# Fitting a nanobody to an archaeal hydrolase

An arginine projects from a strand of L-2-amino-thiazoline-4-carboxylic acid hydrolase, offering a binder both a positive charge and a long flank to lean against. This enzyme, from Candidatus Bathyarchaeota archaeon, is our target, and the binder is a 115-residue nanobody.

Target sequence: MLALLGRIVGKAVAEAVIEEYNIEKNDLEGLKTALENILPKVMQFEAALEEGKLKTRSNCPVYKKYKEWCDKGCIPMIESFARSFNPKIKVKRISREPDKCEFEFSVDT

Starting nanobody: EVQLVESGGGLVQTGDSLRLSCAASGSTKSFFYMAWFRQAPGKQRELVARVFNNGDTYYADFAKVRFTISRDTAKQTVYLQMSSLRPEDTAVYYCAVDLSFKDYWGQGTQVTVSS

The two are predicted to dock like this:
């Protein structure tokens, strides 16, 4: 159930962000722009696009408060969000610490 | 190249306080975080505390009450104030910083707490 909710929320938020910020739907570049417009407002966030992969890191507070969402809903939500920019985008959680989380996004070819 | 120099370790007695320092050099950019880890003999390295660029901090459960992390951004230096030290705090303490998605580590400083 949390995974389905995550996918629904991810797509809806992506569509809202694309519209609000007039983001051109360019693959990983569009995804990076979208995240950089929303996440730094609520957390320490960095993103880098290098060699066809987008790396992100944050001090996301969700794990400490909402562990079950972090475990079951977060990845489906992030993947659904990312796939609004290219349906072939895959997401991998590189690390999760109680106070820090890292992801890597790539395009499946 | 980022270089880290820890200092302030040593031999102390149970109940003592100790302040660790770690000076970072080789970069003019802000670090995503600065942190302290420790590794006791035969154990895995573990996070003690972290401070992010925006000032947010995190402490491991064992450190929440007795340890304080702080930084001096102008000197690119991170500190760990340790109070009420116990023999179980005996470890090599490592400074770590994160720049451009890469972690850099110091050589470590030994802290030994005797009974």
């Amino acid at each position: 159930m949390l995974a389905l909710l995550g996918r629904i929320v991810g797509k809806a938020v992506a569509e809202a962000v694309i519209e609000e910020y007039n983001i051109e739907k360019n693959d990983l570049e569009g995804l990076k722009t979208a995240l950089e417009n929303i996440l730094p407002k609520v957390m320490q966030f960095e993103a880098a696009l290098e060699e066809g992969k987008l790396k992100t890191r944050s001090n996301c507070p969700v794990y400490k408060k909402y562990k079950e969402w972090c475990d079951k809903g977060c990845i489906p939500m992030i993947e659904s969000f990312a796939r609004s920019f290219n349906p072939k985008i895959k997401v991998k959680r590189i690390s999760r610490e109680p106070d820090k989380c890292e992801f890597e996004f790539s395009v499946d070819t | 190249e980022v270089q880290l120099v820890e200092s302030g370790g040593g031999l102390v007695q149970t109940g003592d306080s100790l302040r660790l320092s770690c000076a970072a050099s080789g970069s003019t950019k802000s670090f995503f975080y600065m942190a302290w880890f420790r590794q006791a003999p035969g154990k895995q390295r573990e996070l003690v505390a972290r401070v992010f660029n925006n000032g947010d901090t995190y402490y491991a459960d064992f450190a929440k009450v007795r340890f304080t992390i702080s930084r001096d951004t102008a000197k690119q230096t991170v500190y760990l104030q340790m109070s009420s030290l116990r023999p179980e705090d005996t470890a090599v303490y490592y400074c770590a910083v994160d720049l451009s998605f890469k972690d850099y580590w110091g050589q470590g400083t030994q802290v030994t707490v005797s009974s």

All structures and binding changes here are computational predictions, not laboratory observations. Each round makes replacements in the working design, the best nanobody so far. Numbering runs sequentially along each chain rather than following an antibody scheme, and CDR1, CDR2 and CDR3 are the nanobody's binding loops.

## Round 1: Tyr58Gln

The binder's Tyr58, in CDR2, rests against target Lys64, Pro98 and Asp99. Judged against the starting design, glutamine here confers greatly diminished predicted binding. The complex cannot be modelled reliably, but a flexible amide may be a poor substitute for a broad ring.

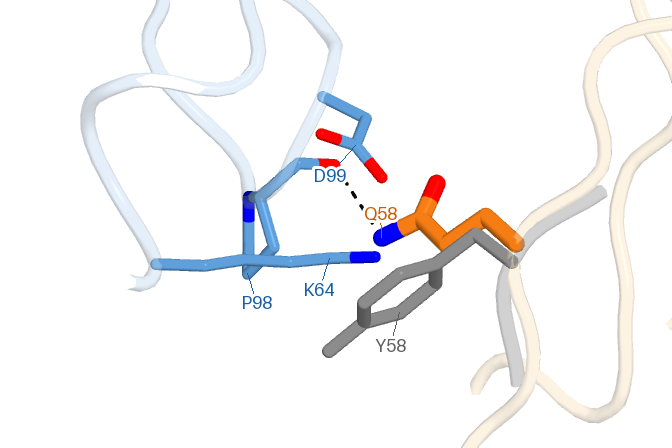
Tyr58Gln, with the old side chain in gray, the new one in orange, and target Lys64, Pro98 and Asp99 in blue. Each close-up shows one of several predicted models, with close polar atoms joined by dashes; the description keeps to bonds found in a majority of the models.

## Round 2: Phe32Leu + Tyr58Glu

Binder Tyr58 becomes glutamate, while leucine replaces CDR1's Phe32, which lies across target Gln44, Phe45, Glu46, Arg57 and Ser58. Predicted affinity declines steeply from the working design. No dependable structure emerges. Losing either ring could be responsible, as could placing an acid near target Asp99.

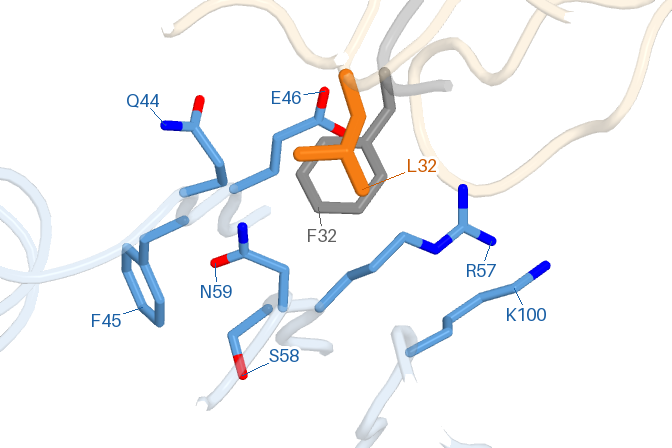
Phe32Leu among target residues including Gln44, Phe45, Glu46 and Arg57.

## Round 3: Phe52Ser + Phe101Leu

CDR2's Phe52 touches target Gln44, Asn59, Asp99 and Lys100. CDR3's Phe101 covers the target strands at Glu46 to Ala48 and Lys55 to Arg57. With serine and leucine in their places, the binder is expected to bind far less avidly. Its placement is uncertain. Smaller side chains probably leave gaps, though the two effects cannot be separated.

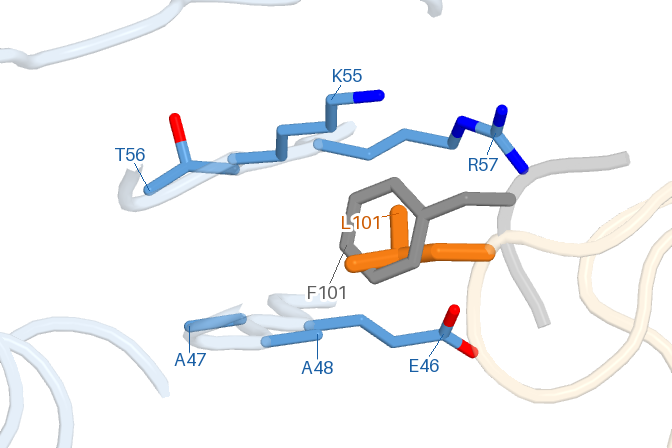
Phe101Leu beside target Glu46 to Ala48 and Lys55 to Arg57.

## Round 4: Arg50Ile

Arg50, in CDR2, forms salt bridges with target Glu97 and Asp99, despite lying near the positive Lys100 on the same loop. Against the working design, isoleucine confers much weaker modelled binding. There is no trustworthy structure to inspect, but a short hydrocarbon cannot pair with acids, which likely explains the loss.

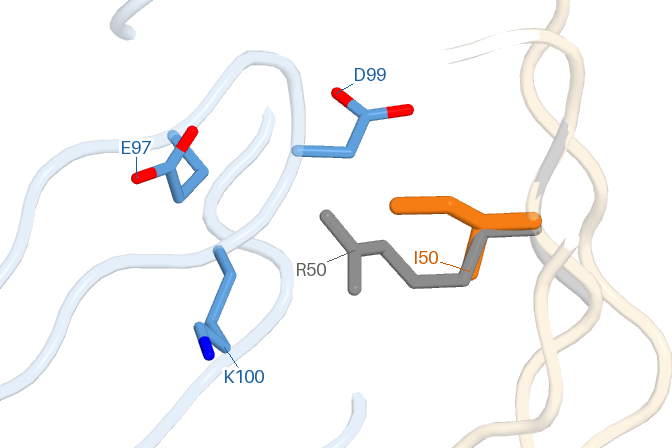
Arg50Ile with target Glu97, Asp99 and Lys100.

## Round 5: Arg50Asn + Phe101Glu

The binder's salt-bridging Arg50 becomes asparagine, and its strand-covering Phe101 becomes glutamate. Computed affinity falls far below the working design. The new contacts are unresolved, and removing either the positive charge or the ring could plausibly hurt.

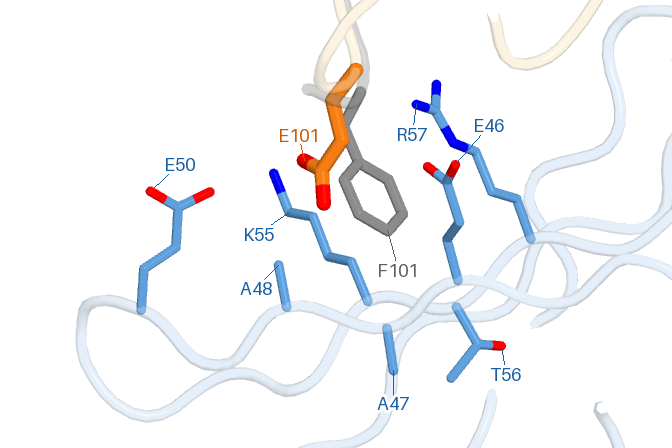
Phe101Glu near target residues including Glu46, Ala48, Lys55 and Arg57.

## Round 6: Asn53Gly

Asn53, in CDR2, only grazes target Gln44. With glycine here, the binder is predicted to bind more avidly, and Asn53Gly enters the working design. The glycine makes equally little contact, so the interface does not explain the gain. Its backbone freedom may let the loop turn more comfortably.

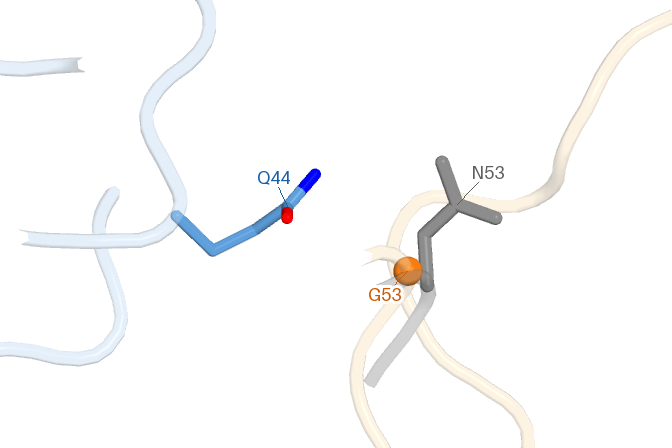
Asn53Gly next to target Gln44.

## Round 7: Tyr58Asn + Lys102Gln

Asparagine replaces binder Tyr58, which lies over target Lys64, Pro98 and Asp99. Glutamine replaces CDR3's Lys102, which brushes target Arg57. Relative to the working design, the pair confers diminished predicted binding.

Asn58 hydrogen-bonds to target Lys64 and Asp99 but loses Pro98, while binder Gln102 stays peripheral. The new bonds may not repay the lost ring, although neither replacement is tested alone.

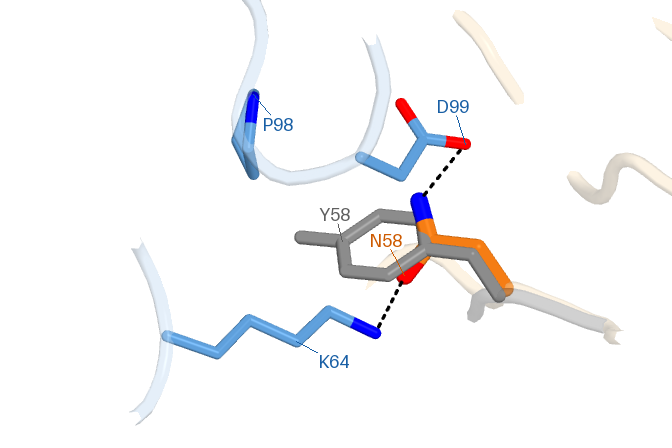
Tyr58Asn with target Lys64, Pro98 and Asp99.

## Round 8: Tyr58Val

The same binder tyrosine now gives way to a small, branched hydrocarbon. Modelled affinity declines from the working design. Val58 keeps target Asp99 but reaches neither Lys64 nor Pro98, and target Lys100 trades its packing with binder Arg50 and Phe52 for Phe32. Hydrophobicity alone seems insufficient here.

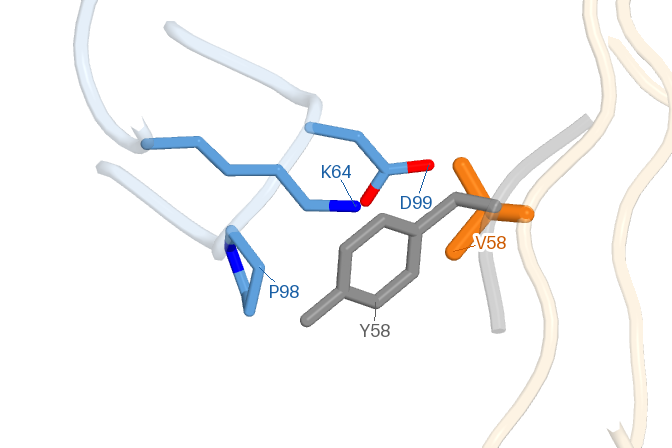
Tyr58Val beside target Lys64, Pro98 and Asp99.

## Round 9: Asp56His

Asp56, in CDR2, hydrogen-bonds to target Asn59. With histidine instead, the binder is expected to hold the target less tightly. The hydrogen bond disappears, leaving only a glancing contact. A compact carboxylate probably meets the target's amide at a better angle than the bulkier ring can.

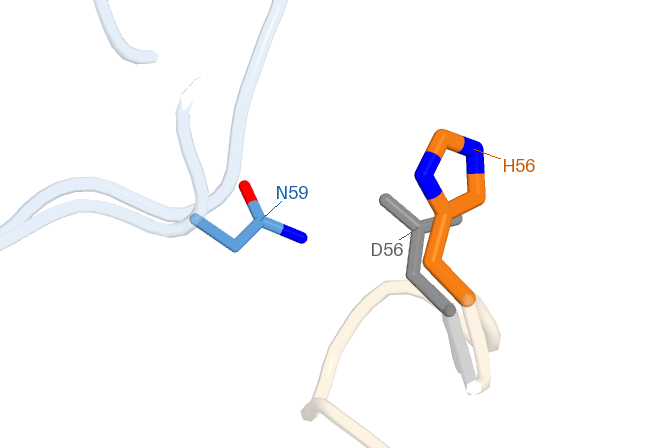
Asp56His next to target Asn59.

## Round 10: Phe52Tyr + Thr57Ile

Binder Phe52, set among target Gln44, Asn59, Asp99 and Lys100, gains a hydroxyl. CDR2's Thr57, which has no lasting target contact, becomes isoleucine. Judged against the working design, the pair confers improved predicted binding, and both are carried forward.

Tyr52 hydrogen-bonds to the backbone and side chain of target Asp99 and keeps the old ring's contacts except Lys100. Binder Arg50 loses its packing but keeps its salt bridges, and Ile57 stays off the target. The hydroxyl is the likelier contributor, but its effect is not isolated.

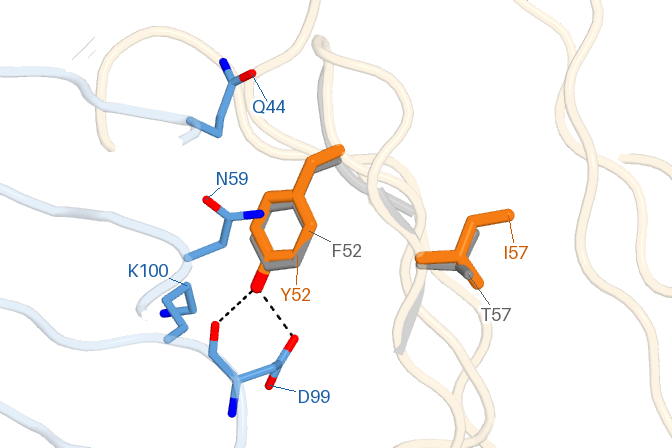
Phe52Tyr + Thr57Ile with target Gln44, Asn59, Asp99 and Lys100.

## Round 11: Phe101Ile

Isoleucine replaces binder Phe101, the ring spanning the target's strands. Predicted affinity drops below the working design. Ile101 holds only target Lys55 and Arg57, giving up Thr56 and Glu46 to Ala48. A branched side chain appears unable to cover this surface as a flat ring does.

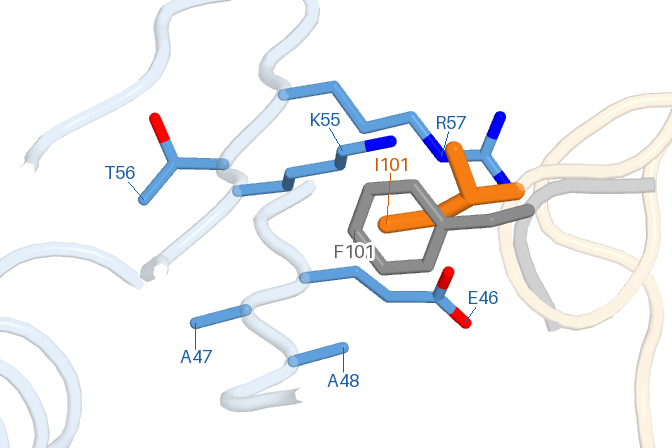
Phe101Ile with target Glu46 to Ala48 and Lys55 to Arg57.

## Round 12: Tyr52Asn + Phe101Trp

Binder Tyr52, bonded to target Asp99, shrinks to asparagine, while the strand-spanning Phe101 grows to tryptophan. With both, the binder is predicted to bind far less avidly.

Trp101 retains phenylalanine's partners. Asn52 still bonds to the backbone of target Asp99, but loses the side-chain bond and its contacts with Gln44 and Asn59. Neighbours shift too, with binder Asn54 losing its hydrogen bond to target Gln44 and binder Phe31 gaining one. Position 52 looks more suspect, though tryptophan's bulk may contribute.

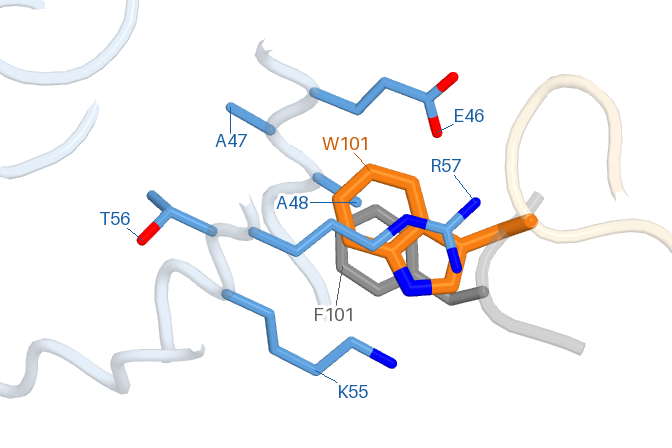
Phe101Trp beside target Glu46 to Ala48 and Lys55 to Arg57.

## Round 13: Arg50Glu

This replacement reverses the charge of binder Arg50, the partner of target Glu97 and Asp99. Compared with the working design, it confers sharply diminished computed binding. The salt bridges vanish, Glu50 sits near Asp99, and binder Tyr52 loses its bond to that aspartate's side chain. Repulsion probably compounds the lost attraction.

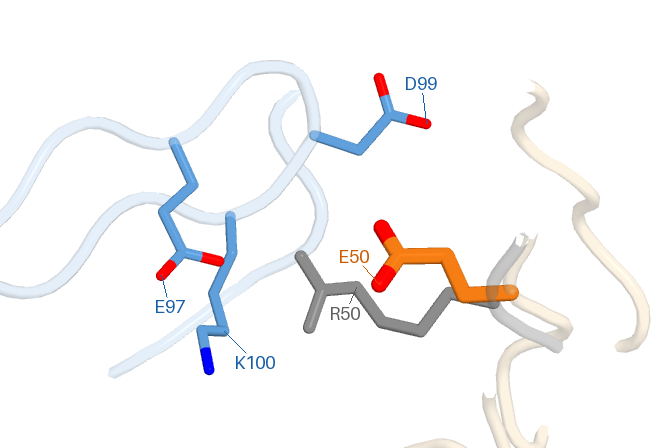
Arg50Glu with target Glu97, Asp99 and Lys100.

## Round 14: Asn54Gln + Leu99Gln

CDR2's Asn54 leans on target Gln44 and makes a backbone hydrogen bond with it, while CDR3's Leu99 skims target Arg57. When both become glutamine, modelled affinity declines from the working design. The contacts are essentially unchanged and offer no explanation.

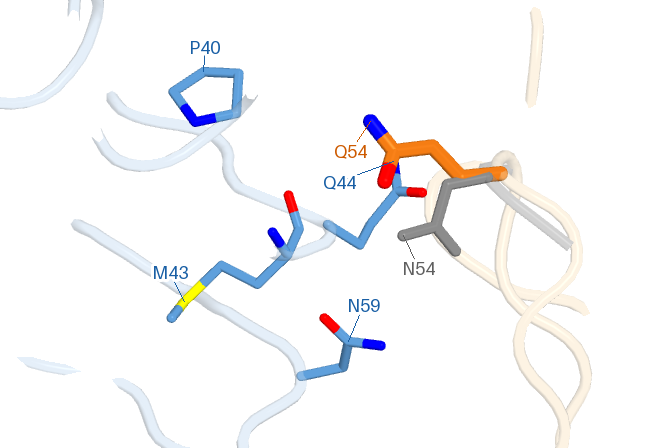
Asn54Gln near target Pro40, Met43, Gln44 and Asn59.

## Round 15: Asp98Ser

Asp98, in CDR3, forms a salt bridge with target Arg57, the arginine on the strand. With serine here, the binder is expected to bind more avidly, and Asp98Ser joins the working design.

Ser98 hydrogen-bonds to Arg57. Binder Ser100 also gains a backbone hydrogen bond with target Glu46, and binder Arg50 again rests against target Lys100. A small, neutral side chain may let CDR3 settle better on a surface that carries acids as well as the arginine.

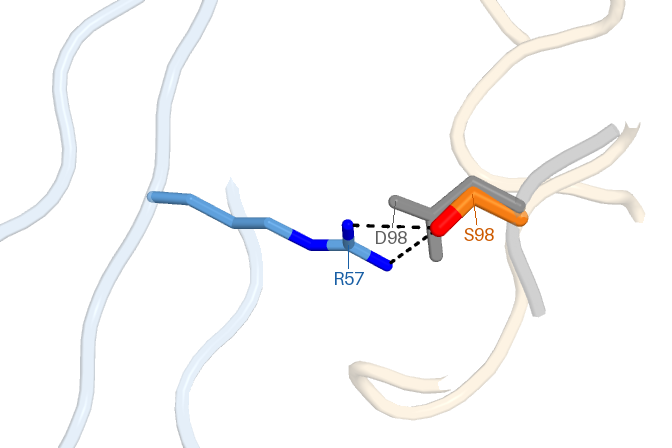
Asp98Ser next to target Arg57.

## Round 16: Tyr58Ile

Binder Tyr58 now rests on target Pro98 and Asp99. Judged against the working design, isoleucine confers weaker predicted binding. Like asparagine and valine, it keeps Asp99 and misses Pro98. Aromatic rings often stack well against proline, which may be tyrosine's advantage.

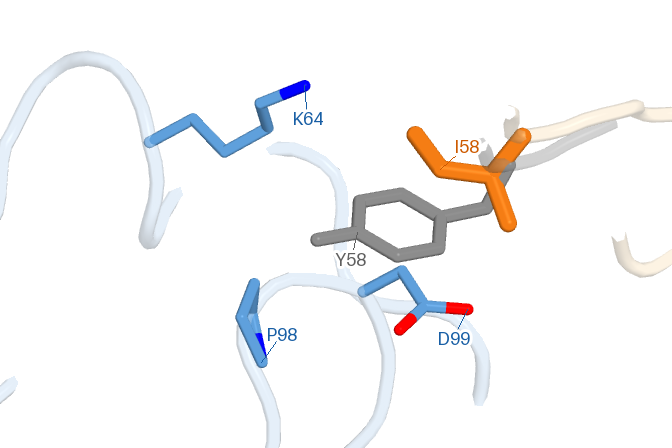
Tyr58Ile with target Lys64, Pro98 and Asp99.

## Round 17: Ser98Ile

Isoleucine replaces binder Ser98, whose partner in a hydrogen bond is target Arg57. Computed affinity falls steeply from the working design. Ile98 makes only faint contact with target Glu46 and Arg57, and binder Ser100 loses its bond to Glu46. The bulkier side chain lacks a hydroxyl and probably displaces the loop.

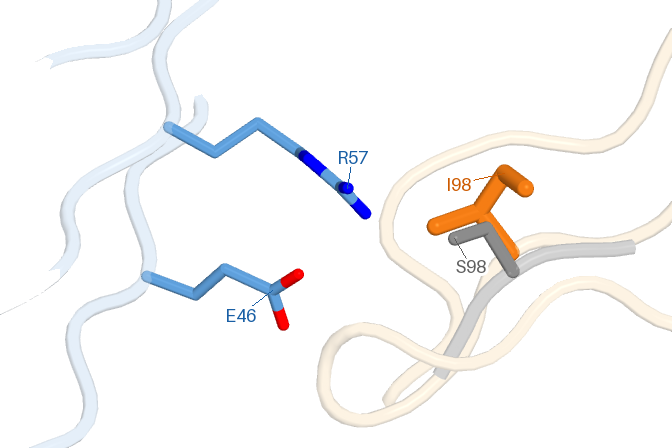
Ser98Ile beside target Glu46 and Arg57.

## The resulting design

The best design overall carries Phe52Tyr + Asn53Gly + Thr57Ile + Asp98Ser. It is predicted to bind far better than the starting nanobody, and its interface is modelled with confidence.

Final sequence: EVQLVESGGGLVQTGDSLRLSCAASGSTKSFFYMAWFRQAPGKQRELVARVYGNGDIYYADFAKVRFTISRDTAKQTVYLQMSSLRPEDTAVYYCAVSLSFKDYWGQGTQVTVSS

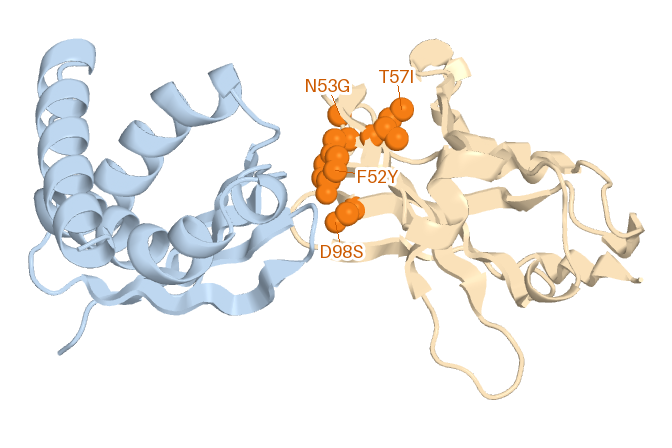
The final complex, with the target in pale blue, the binder in pale orange and the side chains that differ from the start as orange spheres.

## What this target wants from a binder

Around the target's Glu97 to Lys100, the predictions favor arginine at binder position 50 for salt bridges, tyrosine at 52 for packing and hydrogen bonds, and tyrosine at 58 to reach the proline. Nearby, they favor glycine at binder position 53 and aspartate at 56, facing target Asn59. Binder Tyr52 and Ile57 arrive together, so their separate benefits remain uncertain.

Across the target's strands, the predictions favor the flat ring of binder Phe101 and a small, neutral, polar residue at position 98 to meet target Arg57. Binder Phe32 also makes broad contact here, though it is never replaced alone.

They disfavor trading interface rings for smaller side chains, removing or reversing the charge at binder position 50, and putting hydrophobic bulk at 98.